Target, an HMA domain-containing protein from a marine metagenome: MNQILYVFLLFSIAGCGIPETFLGSSNPNIYTEKIDLPTVQCSACQQTITEGLKELEGVQTTYVNLNEEKVLVKYDKTRITLGDLKQTIGKLGYQAGDAPADEEAYNNLPGCCKLPEDR

Starting binder, a nanobody numbered sequentially along its chain: QVQLVESGGGLVQVGGSLRLSCVVSGSISSPSTMGWYRQAPGKRREMVADITSNGSAEYAGSVKGRFTISRDNAKKTSYLQMNNVKPEDTGVYYCRLFYSVSYWGQGTQVTVSS

Predicted complex (target, then binder):
């Protein structure tokens, strides 16, 4: 009997991961992409990535989901590309999909932002 | 000062091939994105292809399977191999480098004739 309630709570948590600012766009030039962040570890990582992407022209909204290890980015595809987003995250010291992190930037991250084996 | 110089544009017959080159002068730091955009008369500039420093490439759907982007990081050069060209490929092709902001070349004309 408690398993149904447990599954219901887990389902609800997973469904609340995306802010409403990513819902619906009538502009055909506005894309939303999920980018894998396999090396993201903590809230400091989340803040660094969010602030770095927000400074780019063409980026409207970013949301880093630590549990999914992904960032959701809403952007104008006529001004910036997925490659640009990945390369920017790499410059911040984080792997982005198949794009590697810049090694020097990764090494300069706080300990909580590094993989457990590098701490 | 970053400058981009395109070459290789010109007239090409439908079904033919053309190779565009873009040489970047000045300092480039990795990671960066190199790419090609095009603009036909009366249309917006559109992305054709781009490639990351580690060689991950993306293409517009209209050119996928026909065009290939590559880069030589040591020569600071990107290449666009255009195969099986179509009339809709006609336009001005702009080289792009993205490193925090976009840098653009002056463009090179590609004209596909029947």
């Amino acid at each position: 009997m408690n398993q149904i309630l447990y599954v219901f709570l887990l389902f609800s948590i997973a469904g609340c991961g995306i802010p409403e600012t990513f819902l619906g766009s009538s502009n055909p030039n506005i894309y939303t992409e999920k980018i894998d962040l396999p090396t993201v570890q903590c809230s400091a990582c989340q803040q660094t990535i969010t602030e770095g992407l927000k400074e780019l022209e063409g980026v409207q909204t970013t949301y880093v989901n630590l549990n999914e290890e992904k960032v959701l980015v809403k952007y104008d595809k006529t001004r910036i590309t997925l490659g640009d987003l990945k390369q920017t995250i790499g410059k911040l010291g984080y792997q982005a999909g198949d794009a590697p992190a810049d090694e020097e930037a990764y090494n300069n991250l706080p300990g909580c932002c590094k993989l457990p084996e590098d701490r | 000062q970053v400058q981009l110089v395109e070459s290789g544009g010109g007239l090409v017959q439908v079904g033919g091939s053309l190779r565009l080159s873009c040489v970047v002068s000045g300092s480039i730091s990795s990671p960066s994105t190199m790419g090609w955009y095009r603009q036909a008369p009366g249309k917006r500039r559109e992305m054709v292809a781009d490639i990351t420093s580690n060689g991950s490439a993306e293409y517009a759907g209209s050119v996928k399977g026909r065009f290939t982007i590559s880069r030589d990081n040591a020569k600071k050069t990107s290449y666009l191999q255009m195969n099986n060209v179509k009339p809709e490929d006609t336009g001005v092709y702009y080289c792009r480098l993205f490193y925090s902001v976009s840098y653009w070349g002056q463009g090179t004309q590609v004209t596909v004739s029947s």

The target site is a helical stretch from Leu82 to Lys91, with loop residues including Leu56, Arg79 to Thr81 and Asp98 to Asp102. The binder meets it through CDR1 (around position 31), CDR2 (around 52) and CDR3 (around 98).

All structures and binding effects here are computational predictions, not measurements. Each trial changes binder residues in the parent sequence, meaning the best design so far.

## Trial 1

Q: Do Ser32 to Val and Ser53 to Leu make the binder bind better?

A: No, predicted binding is worse. Both serines hydrogen-bond to target Gln87, Ser32 through the backbone. The variant has no reliable placement, but leucine's lack of a hydroxyl may cost the bond at 53. The parent stays.

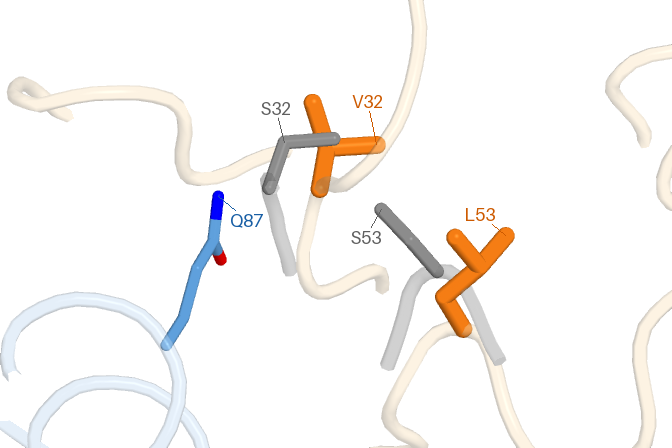
Ser32 to Val and Ser53 to Leu near target Gln87, with old side chains gray, new ones orange and target residues blue. The close-ups each come from a single predicted structure, whose polar contacts are dashed; some don't hold up in repeat predictions, and the text doesn't count them.

## Trial 2

Q: Are Ser30 to Asn and Thr52 to Asn affinity-enhancing, reducing or neutral?

A: Affinity-reducing, by prediction. In the parent, Ser30 grazes target Asp102 and Thr52 rests against target Gln87. The new binding geometry is uncertain, leaving the loss unexplained. Neither change is kept.

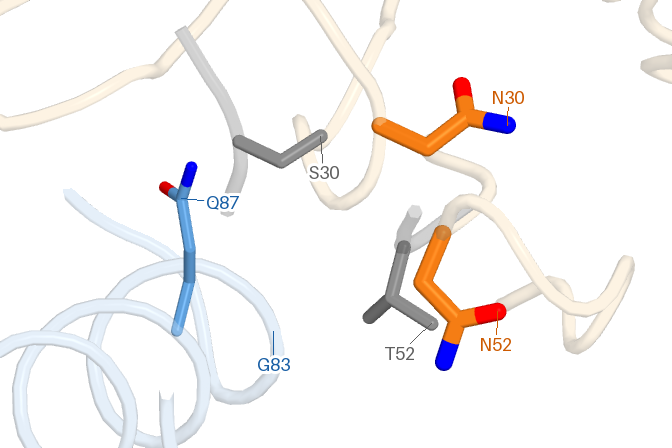
Thr52 to Asn and Ser30 to Asn, with target Gly83 and Gln87.

## Trial 3

Q: What is the binding consequence of Pro31 to Trp?

A: Enhanced binding is predicted. Proline in CDR1 contacts target Gln87 and Lys91; tryptophan also reaches Gly90, Ala101 and Asp102. Its broad ring probably covers surface between helix and loop that proline leaves exposed. Binder Glu58 also gains a salt bridge to target Lys77. This becomes the parent sequence.

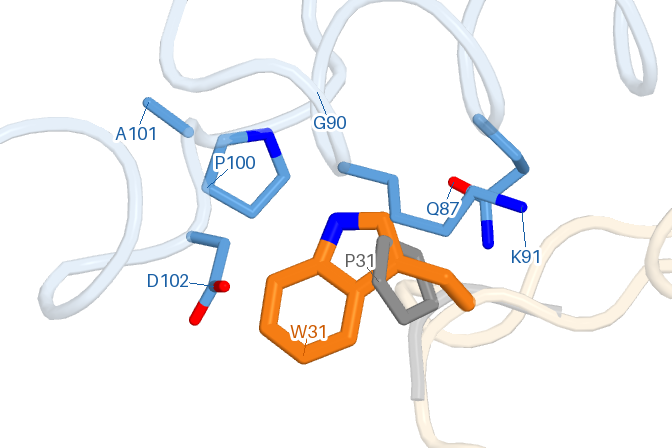
Pro31 to Trp among target Gln87, Gly90, Lys91 and Pro100 to Asp102.

## Trial 4

Q: Do Thr52 to Gly, Arg96 to His and Phe98 to Tyr improve binding?

A: No, modelled binding falls sharply. The parent's Thr52 lies against target Gly83 and Gln87, Arg96 pairs with target Asp84, and Phe98 sits on target Ile80 and Asp84. No dependable pose emerges, but short, mostly neutral histidine is probably a poor substitute in that salt bridge. The parent stays.

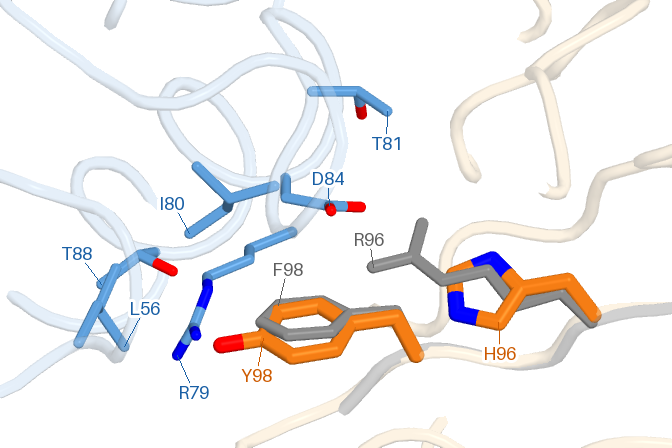
Phe98 to Tyr and Arg96 to His, laid onto the parent's pose near target Ile80 and Asp84.

## Trial 5

Q: How do Arg96 to Ile and Phe98 to Leu rate for affinity?

A: Strongly affinity-reducing in the prediction. Isoleucine cannot form a salt bridge with target Asp84, and leucine offers target Ile80 less surface than an aromatic ring. Either could matter, though the variant cannot be placed with confidence. Both are dropped.

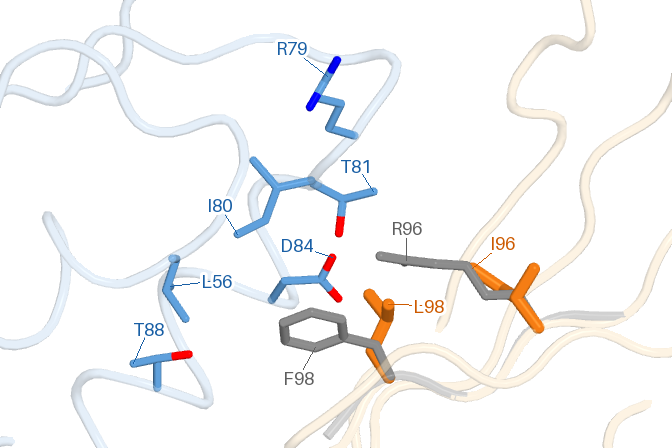
Phe98 to Leu and Arg96 to Ile, overlaid on the parent's pose near target Ile80 and Asp84.

## Trial 6

Q: What do Thr52 to Glu and Tyr99 to Ser mean for binding?

A: Greatly reduced binding is expected. A charge replaces the threonine beside target Gly83 and Gln87, and the ring lying on target Lys91 disappears. With the pose unresolved, neither can be singled out. The parent stays.

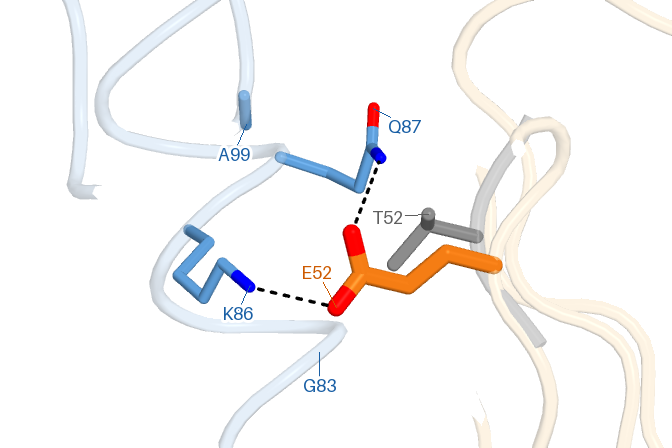
Thr52 to Glu, with target Gly83, Lys86, Gln87 and Ala99.

## Trial 7

Q: Does binding rise with Trp31 to Arg, Ser56 to Arg and Phe98 to Lys?

A: No, it is predicted to be far worse. Ser56 only brushes target Asp98, but Trp31 and Phe98 both pack against the target. Swapping their rings for flexible, charged chains plausibly spoils that fit, although no trustworthy pose shows it. Nothing carries forward.

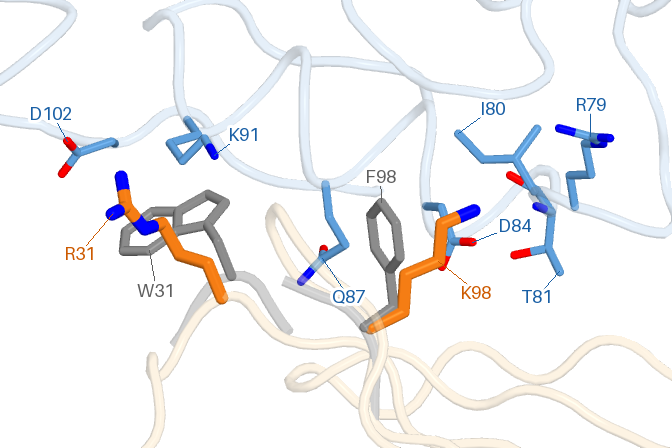
Trp31 to Arg and Phe98 to Lys, laid onto the parent's pose near target Ile80, Asp84, Gln87 and Lys91.

## Trial 8

Q: Which affinity category fits Trp31 to Gln, Thr52 to Glu and Ser56 to Lys?

A: Affinity-reducing, as computed. Gln31 merely skims target Gln87 and Pro100, losing tryptophan's broad contact. Glu52 bridges to target Lys86 and Lys56 to target Asp98, but each also sits near the other's partner, a like charge. Binder Ser32 and Ser53 lose their hydrogen bonds to target Gln87, and Asn54 its bond to target Asp98. The new salt bridges apparently cannot compensate, so the parent stays.

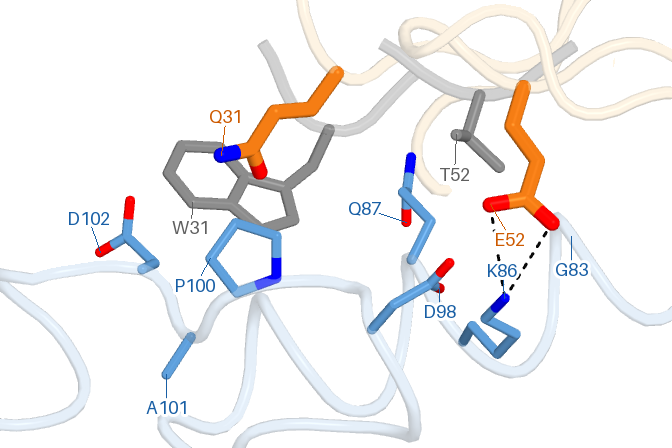
Trp31 to Gln and Thr52 to Glu, with target Lys86, Gln87, Asp98 and Pro100.

## Trial 9

Q: What is the effect of Thr52 to Gln and Ser100 to Gly?

A: Predicted binding is enhanced. Gln52 keeps the packing against target Gly83 and Gln87, and may suit this spot by offering glutamate's reach without its charge. Gly100 gives up a hydrogen bond to target Lys91 and just brushes target Leu56. Binder Glu58 gains a hydrogen bond to the target's Gly83 backbone. Credit cannot be divided, and both changes enter the parent sequence.

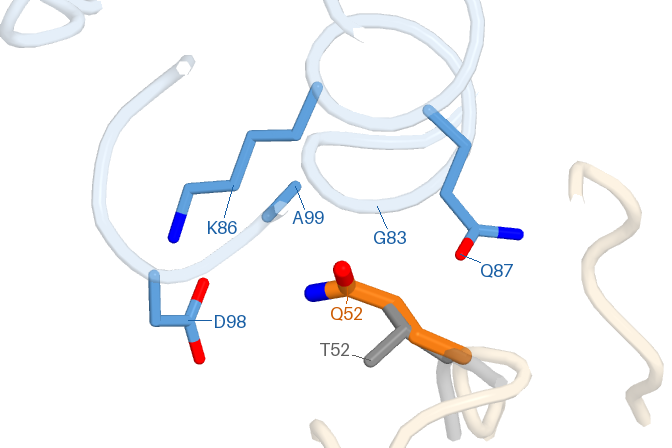
Thr52 to Gln, with target Gly83, Lys86, Gln87 and Asp98.

## Trial 10

Q: Do Arg96 to Gly, Phe98 to Trp and Tyr99 to His strengthen binding?

A: No, computed binding drops steeply. Glycine removes the side chain that pairs with target Asp84, in a residue that also bonds to the target's Arg79 backbone. Tryptophan may crowd Phe98's seat on target Leu56, Ile80 and Asp84, while histidine alters the contact with target Lys91. These are inferences without a settled pose. The parent stays.

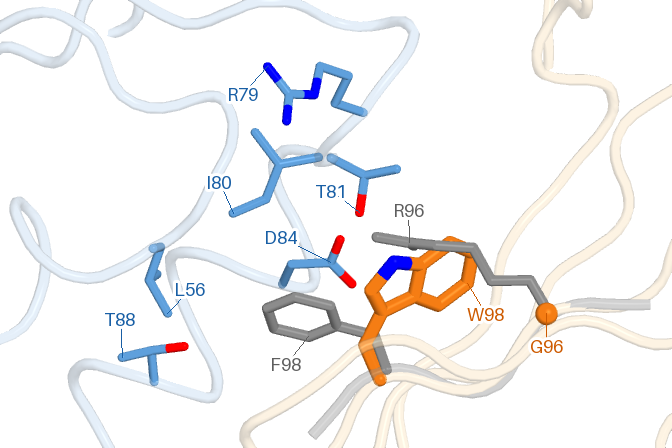
Phe98 to Trp and Arg96 to Gly, overlaid on the parent's pose near target Leu56, Arg79, Ile80 and Asp84.

## Trial 11

Q: How should Gln52 to Thr, Glu58 to Asp and Tyr99 to Ser be classed?

A: As affinity-reducing, by prediction. Thr52 still meets target Gly83 and Gln87, but the shorter Asp58 loses the bond to Gly83. Ser99 hardly reaches target Lys91, which tyrosine both covered and hydrogen-bonded, and binder Phe98 leaves target Leu56. Shortening these side chains seems to loosen the interface. None is kept.

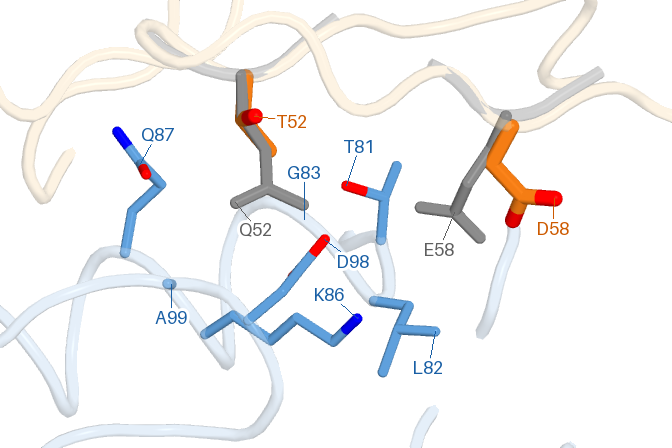
Gln52 to Thr and Glu58 to Asp, with target Leu82, Gly83 and Gln87.

## Trial 12

Q: What follows for binding from Ser56 to His, Phe98 to Val and Tyr99 to Phe?

A: Much reduced binding is modelled. The changes remove hydroxyls from residues bonded to target Asp98 and Lys91, and shrink the side chain against target Ile80. The variant's position is too uncertain to tell which matters. The parent stays.

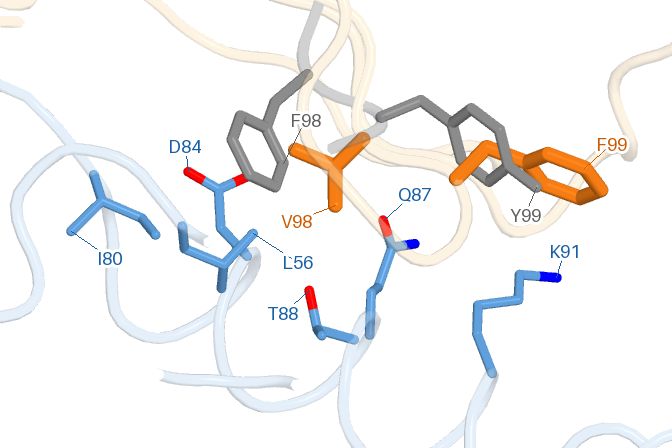
Phe98 to Val and Tyr99 to Phe, with target Leu56, Ile80, Asp84 and Lys91.

## Trial 13

Q: Do Trp31 to Leu, Ser53 to Thr and Tyr99 to Asn give better binding?

A: Yes, predicted binding goes up. Leu31 retains tryptophan's contacts except target Ala101, so an aromatic ring appears unnecessary. Thr53 preserves the hydrogen bonding to target Gln87, and Asn99 trades packing on target Lys91 for a backbone hydrogen bond. Binder Ser30 now bonds to target Asp102, perhaps offsetting the contacts Arg96 and Phe98 lose with target Arg79 and Leu56. All three changes join the parent sequence.

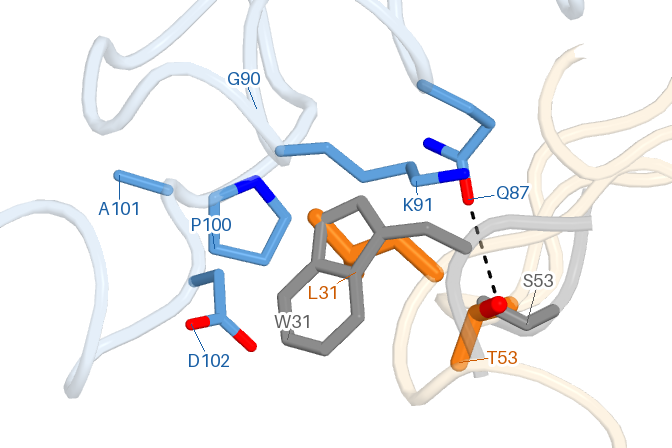
Trp31 to Leu and Ser53 to Thr, with target Gln87, Gly90, Lys91 and Asp102.

## Trial 14

Q: Is Ser30 to Asp affinity-enhancing, reducing or neutral?

A: Strongly affinity-reducing, as modelled. Asp30 exchanges the hydrogen bond to target Asp102 for a salt bridge with target Lys91, and neighbouring Leu31 lifts off target Gly90, Lys91 and Asp102. Repulsion from Asp102 may shift CDR1, costing more than the bridge returns. Ser30 stays.

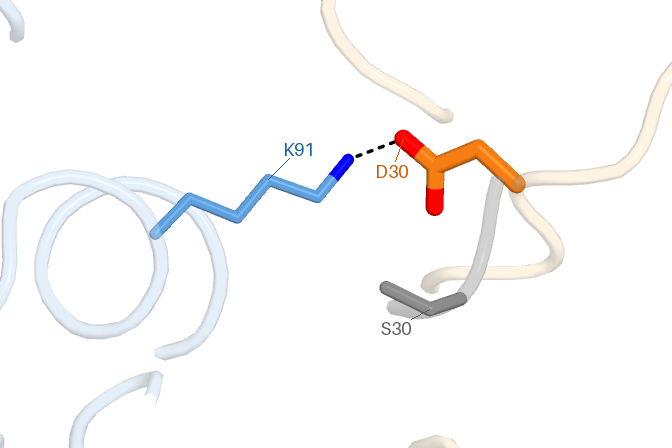
Ser30 to Asp beside target Lys91, with the old binder laid onto the new pose.

## Trial 15

Q: How does binding respond to Ser32 to Thr, Ser56 to Asp and Asn99 to Gln?

A: Enhanced binding is computed. Thr32 keeps the backbone bond to target Gln87. Asp56 and Gln99 lose hydrogen bonds and only graze target Asp98 and Lys91 respectively, and binder Asn54 loses its bond to target Asp98. The contacts do not explain the gain. This becomes the parent sequence.

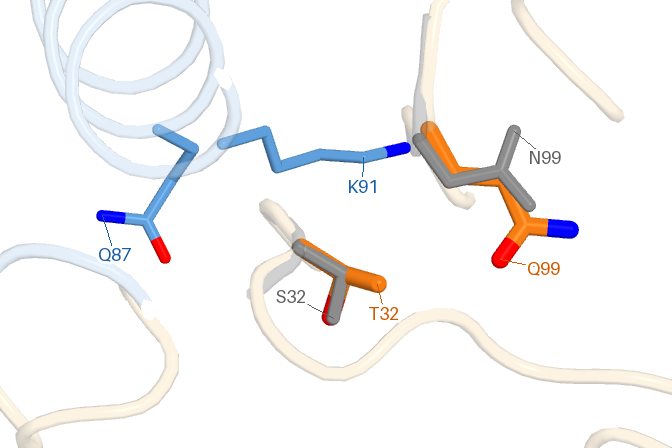
Ser32 to Thr and Asn99 to Gln, with target Gln87 and Lys91.

## Trial 16

Q: Do Ser30 to Thr and Gln99 to Ile make the binder bind better?

A: No, it is expected to bind worse. Thr30 keeps the bond to target Asp102, and Ile99 makes a backbone bond to target Lys91. However, binder Leu31 loses its packing on target Gln87, a possible cause that neither change alone can be tied to. The parent stays.

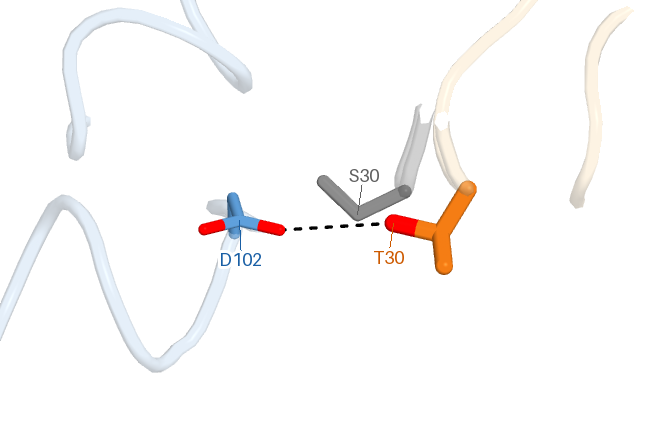
Ser30 to Thr beside target Asp102.

## What this target wants

The best design comes from trial 15. It is predicted to bind far better than the start, with a confidently modelled interface.

Final sequence: QVQLVESGGGLVQVGGSLRLSCVVSGSISSLTTMGWYRQAPGKRREMVADIQTNGDAEYAGSVKGRFTISRDNAKKTSYLQMNNVKPEDTGVYYCRLFQGVSYWGQGTQVTVSS

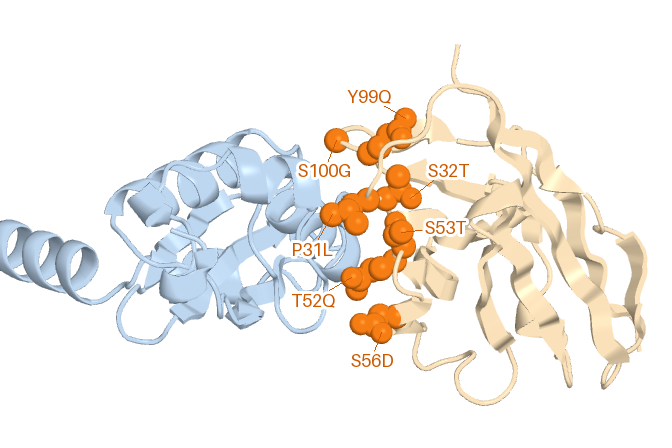
The final complex, with target pale blue, binder pale orange and side chains that differ from the start as orange spheres.

In CDR1, the predictions favor a sizeable hydrophobic residue at 31, leucine or tryptophan, against target Gln87, Gly90 and Lys91. Beside it they favor serine at 30, bonding to target Asp102.

Around target Gln87, they favor neutral hydrogen-bonding residues: glutamine at 52 and a small hydroxyl at 53, alongside the backbone at 32. Binder Thr33 and Asp50 maintain bonds to target Asp84 and Thr81.

In CDR3, they favor keeping Arg96 paired with target Asp84 and Phe98 against target Ile80. Every variant replacing Phe98, with or without Arg96, fares far worse, though neither is changed alone. Positions 56, 99 and 100 appear more tolerant.

The predictions disfavor aspartate at 30 and, less certainly, polar or charged residues at 31 and glutamate at 52. A new salt bridge does not appear to pay when it comes with nearby like charges or lost packing.